# Minibinder interface review: a histidine phosphatase family protein

The target is a histidine phosphatase family protein from Gammaproteobacteria.

Target sequence: MIETIKIDLLRHGEPEGGSRYRGNRIDDPLTKDGWQQMWAGVGDKQTWDVIITSPLLRCAEFANELSEQRNIPVVVDERFKEIGFGVWEGKTKSELKINMEKEFDAFYADPVLNTPDGAEPVTDFFVRVAAAFNNVRTQHAGKNILIIAHAGVIRAIVTHALNAPVECMYKLNVLMGHVSRISCTGNKAILERLNFQLRNE

Starting binder: MVEEEDSDDDEFLRIAERARFIVKRIAKRRRKKSGRDRLRLNIRVDGTLWRVELSRIKGDTNRWRIIIRRIDEN

Here is the predicted structure of the unmutated complex.
């Protein structure tokens, strides 16, 4: 029989070093406030059947601690690491708007055509994240799953689940330390909630 | 050209390198915070699931033993 999988998507909290494009090569840990954001996201009493995490420290460190605290199995899956941002890695939005404004505007107008030099192509990123998500759907039918990852990854998962064009990824706001929920039954997926925190439930 | 493939050895070495990097960073931070000396993680690489166990080598606070094995999900 076809069973429903419930998938919660948690974006990591604030990393050390402030707001900037980190991509997948900068591996900053969470700040004290970032940890508090993550705990607010998962709430005090909730549990899951499996935690799946990006390998990057801002995700994996919390995933491991949550796993140990609540006795939940954890799996690291490298396909959920953030999109590579190439030459933008380490730069703030302000620096890009001052020093690379044309490239910045072009990316957000058409991210497929205008990825930064050295960045992971958006379509390649979308394919690897969609494949990982589909694997989760088939391997964990009937379970409640928590995926701890990044804004780009969550954008890709939601876009994929909704059968929306890849260009829609950057029409989606994804908040640090917040959860978004998808339920999947057979071929159908429903975005149940976006950007909530389980502590506020 | 009659070569048996050695891609399993290459794959194992890639996994070991990635596992060591990830697990060591987490283990160092845990130990600094709480003194815990053991970490066990499952890592998925190219669709295959692997168990990685890291523990302290006795008598040396800076060295770690890493054990990696494939998990049969069949």
């Amino acid at each position: 029989m076809i069973e429903t999988i419930k998938i919660d998507l948690l974006r990591h909290g604030e990393p050390e070093g402030g707001s900037r494009y980190r991509g997948n090569r900068i591996d900053d840990p969470l700040t004290k406030d970032g940890w508090q954001q993550m705990w607010a996201g998962v709430g005090d009493k909730q549990t899951w059947d499996v935690i799946i995490t990006s390998p990057l420290l801002r995700c994996a460190e919390f995933a491991n601690e949550l796993s140990e605290q609540r006795n939940i199995p954890v799996v690291v899956d490298e396909r959920f690491k953030e999109i590579g941002f190439g030459v933008w890695e380490g730069k703030t939005k302000s620096e890009l708007k001052i020093n690379m404004e044309k490239e910045f505007d072009a990316f957000y107008a058409d991210p497929v055509l205008n990825t930064p030099d050295g960045a992971e192509p958006v379509t390649d990123f979308f394919v690897r994240v969609a494949a990982a998500f589909n694997n989760v759907r088939t391997q964990h039918a009937g379970k409640n799953i928590l995926i701890i990852a990044h804004a780009g990854v969550i954008r890709a998962i939601v876009t994929h689940a909704l059968n929306a064009p890849v260009e829609c990824m950057y029409k989606l706001n994804v908040l640090m330390g917040h959860v978004s929920r998808i339920s999947c039954t057979g071929n159908k997926a429903i975005l149940e909630r976006l950007n909530f925190q389980l502590r506020n439930e | 050209m009659v070569e048996e493939e050695d891609s399993d050895d290459d794959e194992f070495l890639r996994i070991a390198e990635r596992a060591r990097f990830i697990v060591k960073r987490i283990a160092k931070r845990r130990r600094k915070k709480s003194g815990r000396d053991r970490l066990r993680l499952n890592i998925r690489v190219d669709g295959t699931l692997w168990r990685v166990e890291l523990s302290r080598i006795k008598g040396d606070t800076n060295r770690w033993r890493i054990i990696i094995r494939r998990i049969d999900e069949n």

All structures here are computer models, and every effect on binding is predicted from them rather than measured.

## The binder's first helix and first strand

The first candidate makes two replacements, R to L at position 25 and I to S at position 26, and computed binding drops sharply. In the starting binder, R25 forms a salt bridge with target D27, while I26 rests against target A60 and N64. Leucine has no charge, and serine is small and polar, so both interactions are plausibly weakened. The candidate cannot be placed reliably on the target, and the two effects cannot be separated.

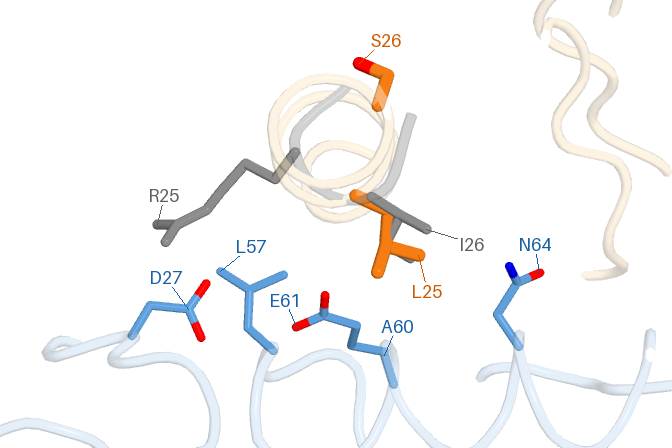
R to L at position 25 and I to S at position 26 near target D27, A60 and N64, with old side chains gray, new ones orange and target residues blue. In every panel, a dashed line is a polar contact in that particular model; the text follows the consensus of the predictions, so the two can differ.

Pairing R to Q at position 29 with R to M at position 44 is predicted to destabilize the complex. Binder Q29 still lies against target P29, L57 and E61, but gives up the salt bridge to E61. On the strand, binder M44 keeps its backbone hydrogen bond to target V76 and removes a positive charge from beside target R79. That relief and some added strand contacts may be worth less than the lost bridge. The starting binder remains the working design.

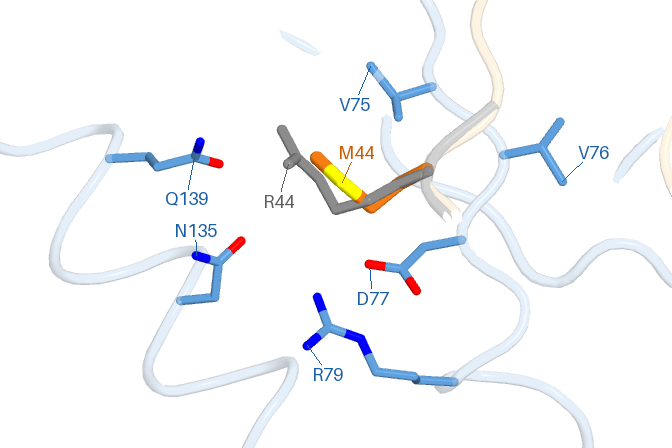
R to M at position 44, with target V76, D77 and R79.

With I to V at position 43, predicted affinity is higher. Both side chains touch target V76, so the contacts do not explain the difference. Valine suits a strand and is one carbon smaller, which may ease the fit. V43 enters the working design.

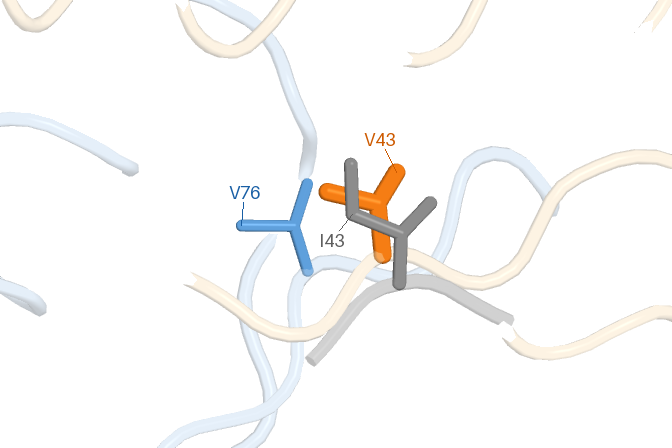
I to V at position 43, beside target V76.

## The target's D27 loop and V74 strand

Replacing R with E at position 25 brings a large predicted loss. The binder's arginine touches target L57 and pairs with target D27, whereas glutamate would set one negative charge against another. No dependable bound model emerges. Since this replacement comes alone, it suggests that charge matters here.

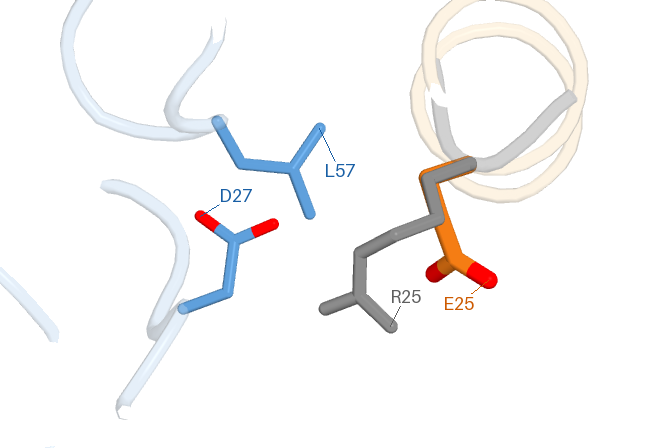
R to E at position 25, with target D27 and L57.

The next candidate, R to K at position 18 with R to I at position 25, is expected to hurt badly. In the working design these helix arginines form salt bridges with target E78 and D27, respectively. Lysine could in principle keep its bridge, while isoleucine cannot. Position 25 is therefore the likelier cause, though the candidate's placement is too uncertain to check.

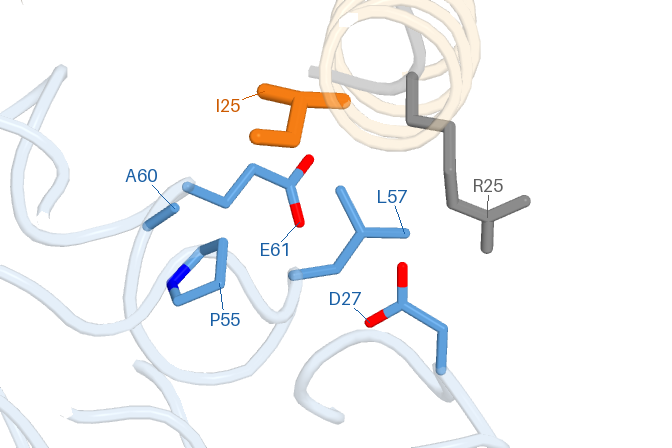
R to I at position 25, laid onto the earlier design's pose near target D27, P55 and L57.

For L to Q at position 41, predicted affinity is far lower. Binder L41, on the first strand, only grazes target N64, V74 and V76, and the glutamine version has no trustworthy docking. Such light contacts hardly account for the result. Perhaps the leucine supports the binder's fold or shelters the paired strands from water.

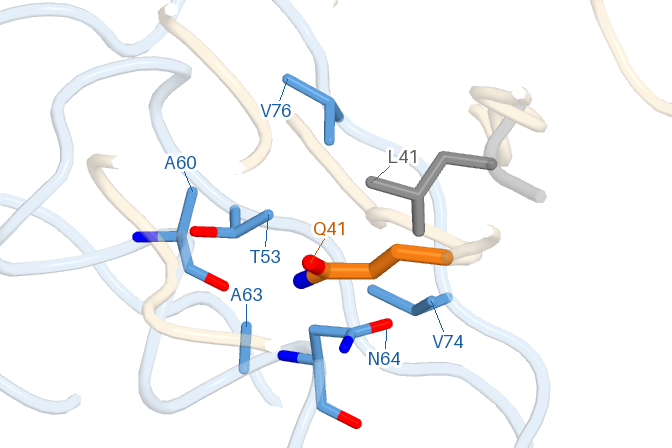
L to Q at position 41, laid onto the earlier design's pose near target N64, V74 and V76.

Together, R to K at position 25 and D to E at position 46 are predicted to stabilize the complex. Binder K25 preserves the salt bridge to target D27, although its contact with target L57 drops out of this model. In a binder loop, E46 gains a backbone-mediated hydrogen bond with target E78, while their like charges stay close. Either replacement could be responsible, and both join the working design.

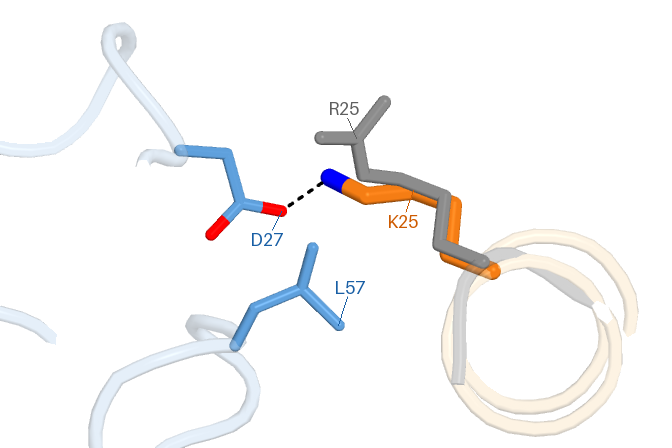
R to K at position 25, with target D27 and L57.

## The target's acidic helix and the surfaces beside it

Computed binding goes down steeply with K to R at position 25 and R to I at position 30. The bridge to target D27 survives, but binder I30 trades the salt bridge with target E68 for contact with target N64. Other contacts shift as well: binder I22 leaves target P55, and binder R44 loses a salt bridge to target D77 and a backbone hydrogen bond to target E78. Losing the E68 bridge may unsettle the wider interface, though the return to arginine could contribute.

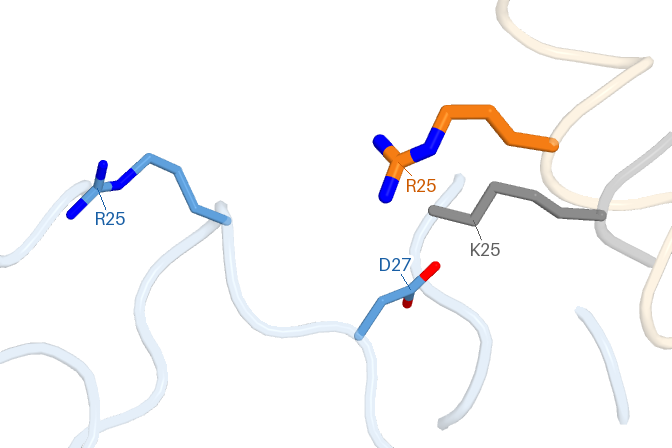
K to R at position 25, with the target's R25 and D27.

Combining R to E at position 30 with R to H at position 36 is predicted to destabilize the complex severely. Binder R30 pairs with target E68, and R36, in the following loop, pairs with target E65 and E68. An acid and a mostly neutral histidine probably suit this negative patch poorly, and the modelling finds no convincing arrangement.

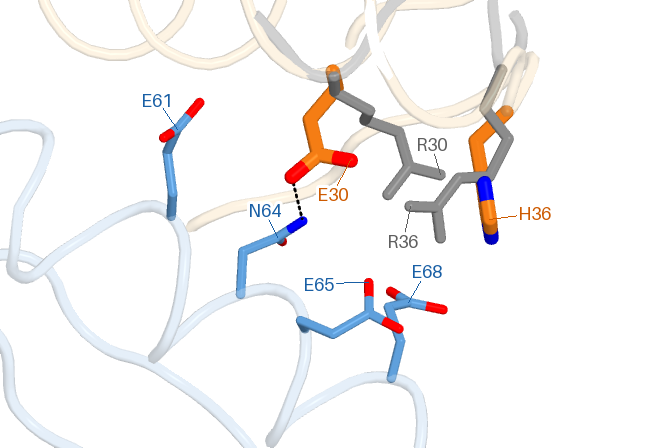
R to E at position 30 and R to H at position 36, facing target E65 and E68.

K to E at position 25, made with V to A at position 43, gives a large predicted loss. The former again puts an acid opposite target D27, and the latter shrinks the side chain that meets target V76. How this candidate would bind is unresolved. Glutamate at 25 is already costly in the model on its own, so little can be inferred about alanine.

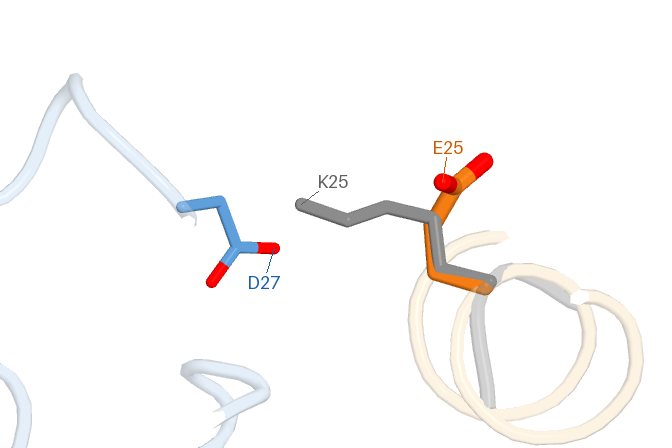
K to E at position 25, opposite target D27.

On its own, R to N at position 30 makes predicted affinity much lower. The short, neutral asparagine merely brushes target N64 and forfeits the bridge to target E68, while binder I22 picks up contact with target E78. This is the clearest evidence that position 30 benefits from a long, positive side chain.

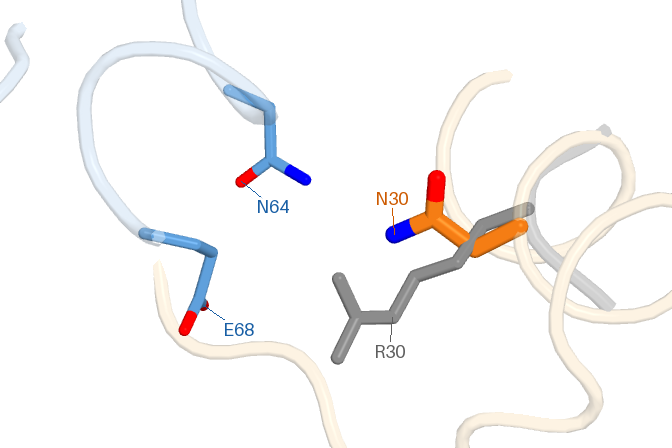
R to N at position 30, with target N64 and E68.

A candidate with I to K at position 22 and L to V at position 39 is expected to hurt greatly. Binder I22 sits against target P55, and binder L39 makes only glancing contact with target N64 and E68. A charge beside the nonpolar proline ring may be unfavorable, or the shorter valine may loosen the binder's packing. Without a reliable bound structure, neither can be singled out.

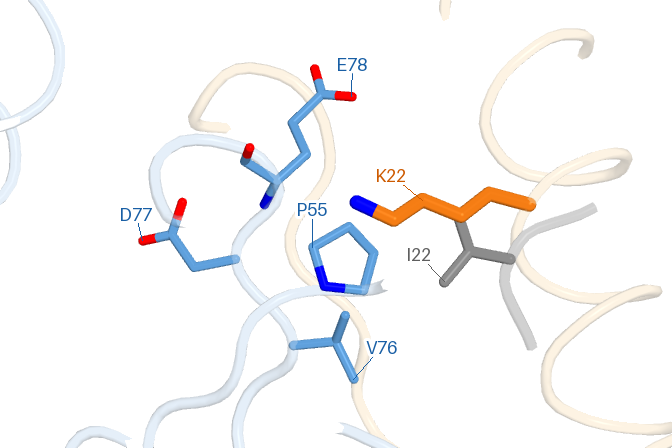
I to K at position 22, laid onto the earlier design's pose near target P55, V76 and E78.

K to R at position 33 and V to I at position 45 yield a predicted gain. In the working design, binder K33 leans on target W35. Arginine keeps that contact, lies against target E65 and forms salt bridges with target E61 and E65, as its broad charged tip is well suited to do. Binder I45 touches target E78 more lightly than valine does, and binder E73 gains a hydrogen bond to target Q139. The bridges are the likeliest benefit, although neither replacement is tested alone. The working design takes both.

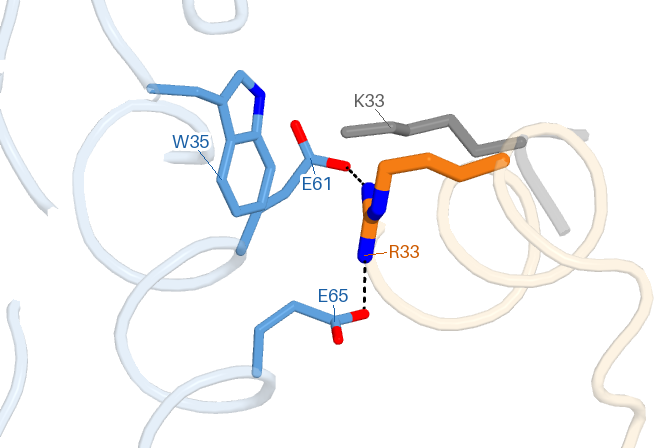
K to R at position 33, among target W35, E61 and E65.

Computed binding goes down with R to I at position 30 and S to K at position 34. Binder I30 again meets target N64 in place of the bridge to E68. Binder S34 has no consistent partner, whereas K34 forms salt bridges with target E65 and E68, and the neighboring R33 shifts its packing from E65 to E61. A nearby positive charge apparently cannot fully stand in for R30.

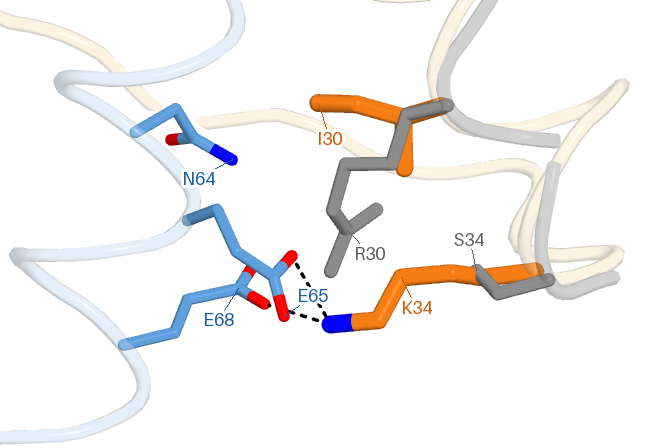
R to I at position 30 and S to K at position 34, with target N64, E65 and E68.

## The binder's sheet

N to L at position 42 with R to E at position 70 leaves predicted affinity about the same. Binder L42 adds contact with target V75 and keeps the backbone hydrogen bond to target V76, which may matter more than the side chain. Position 70, on the binder's third strand, has no lasting target contact in either form. The working design is unchanged.

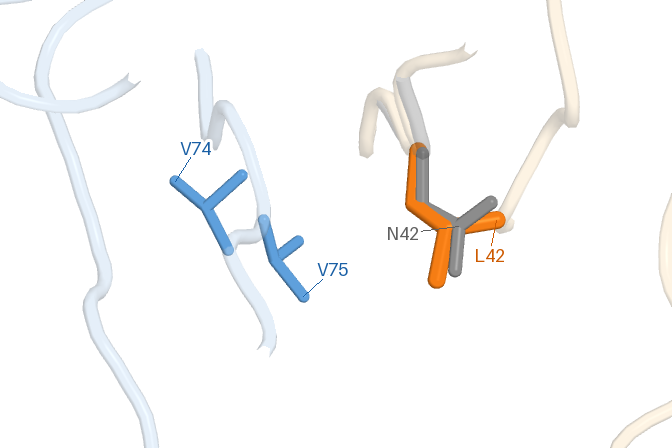
N to L at position 42, beside target V74 and V75.

## What the target wants

The best design carries R to K at position 25, K to R at position 33, I to V at position 43, V to I at position 45 and D to E at position 46. Its interface is modelled with confidence, and its predicted affinity is far higher than the starting binder's.

Best design: MVEEEDSDDDEFLRIAERARFIVKKIAKRRRKRSGRDRLRLNVRIEGTLWRVELSRIKGDTNRWRIIIRRIDEN

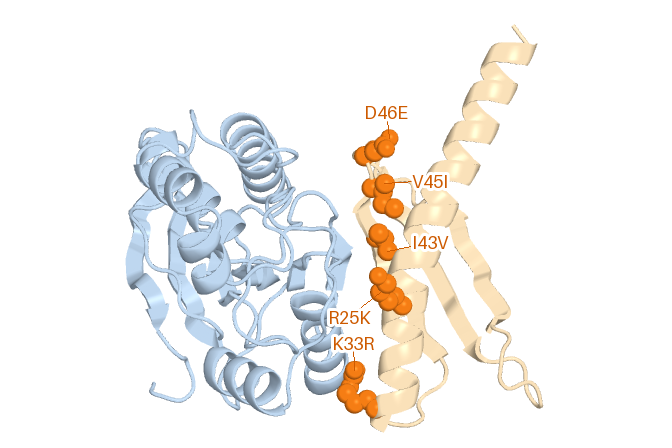
The final complex, with the target pale blue, the binder pale orange and side chains that differ from the start as orange spheres.

The predictions favor a binder helix whose positive side chains meet the target's acids: K25 at D27, R29 at E61, R30 at E68, and R33 at E61 and E65. Binder R18 adds a bridge to target E78, and the loop's R36 reaches target E65 and E68. Support is firmest for positions 25 and 30, where single replacements are very costly in the models.

They also favor keeping the nonpolar binder residues I22 and I26 against target P55 and A60, though neither is tested alone. On the strand, binder positions 42 and 44 supply backbone hydrogen bonds to target V76, with valine preferred to isoleucine between them. Position 42 appears to accept a polar or nonpolar side chain. The predictions argue against neutral or acidic residues at binder positions 25 and 30, and against a polar replacement for L41, however slight its contacts look.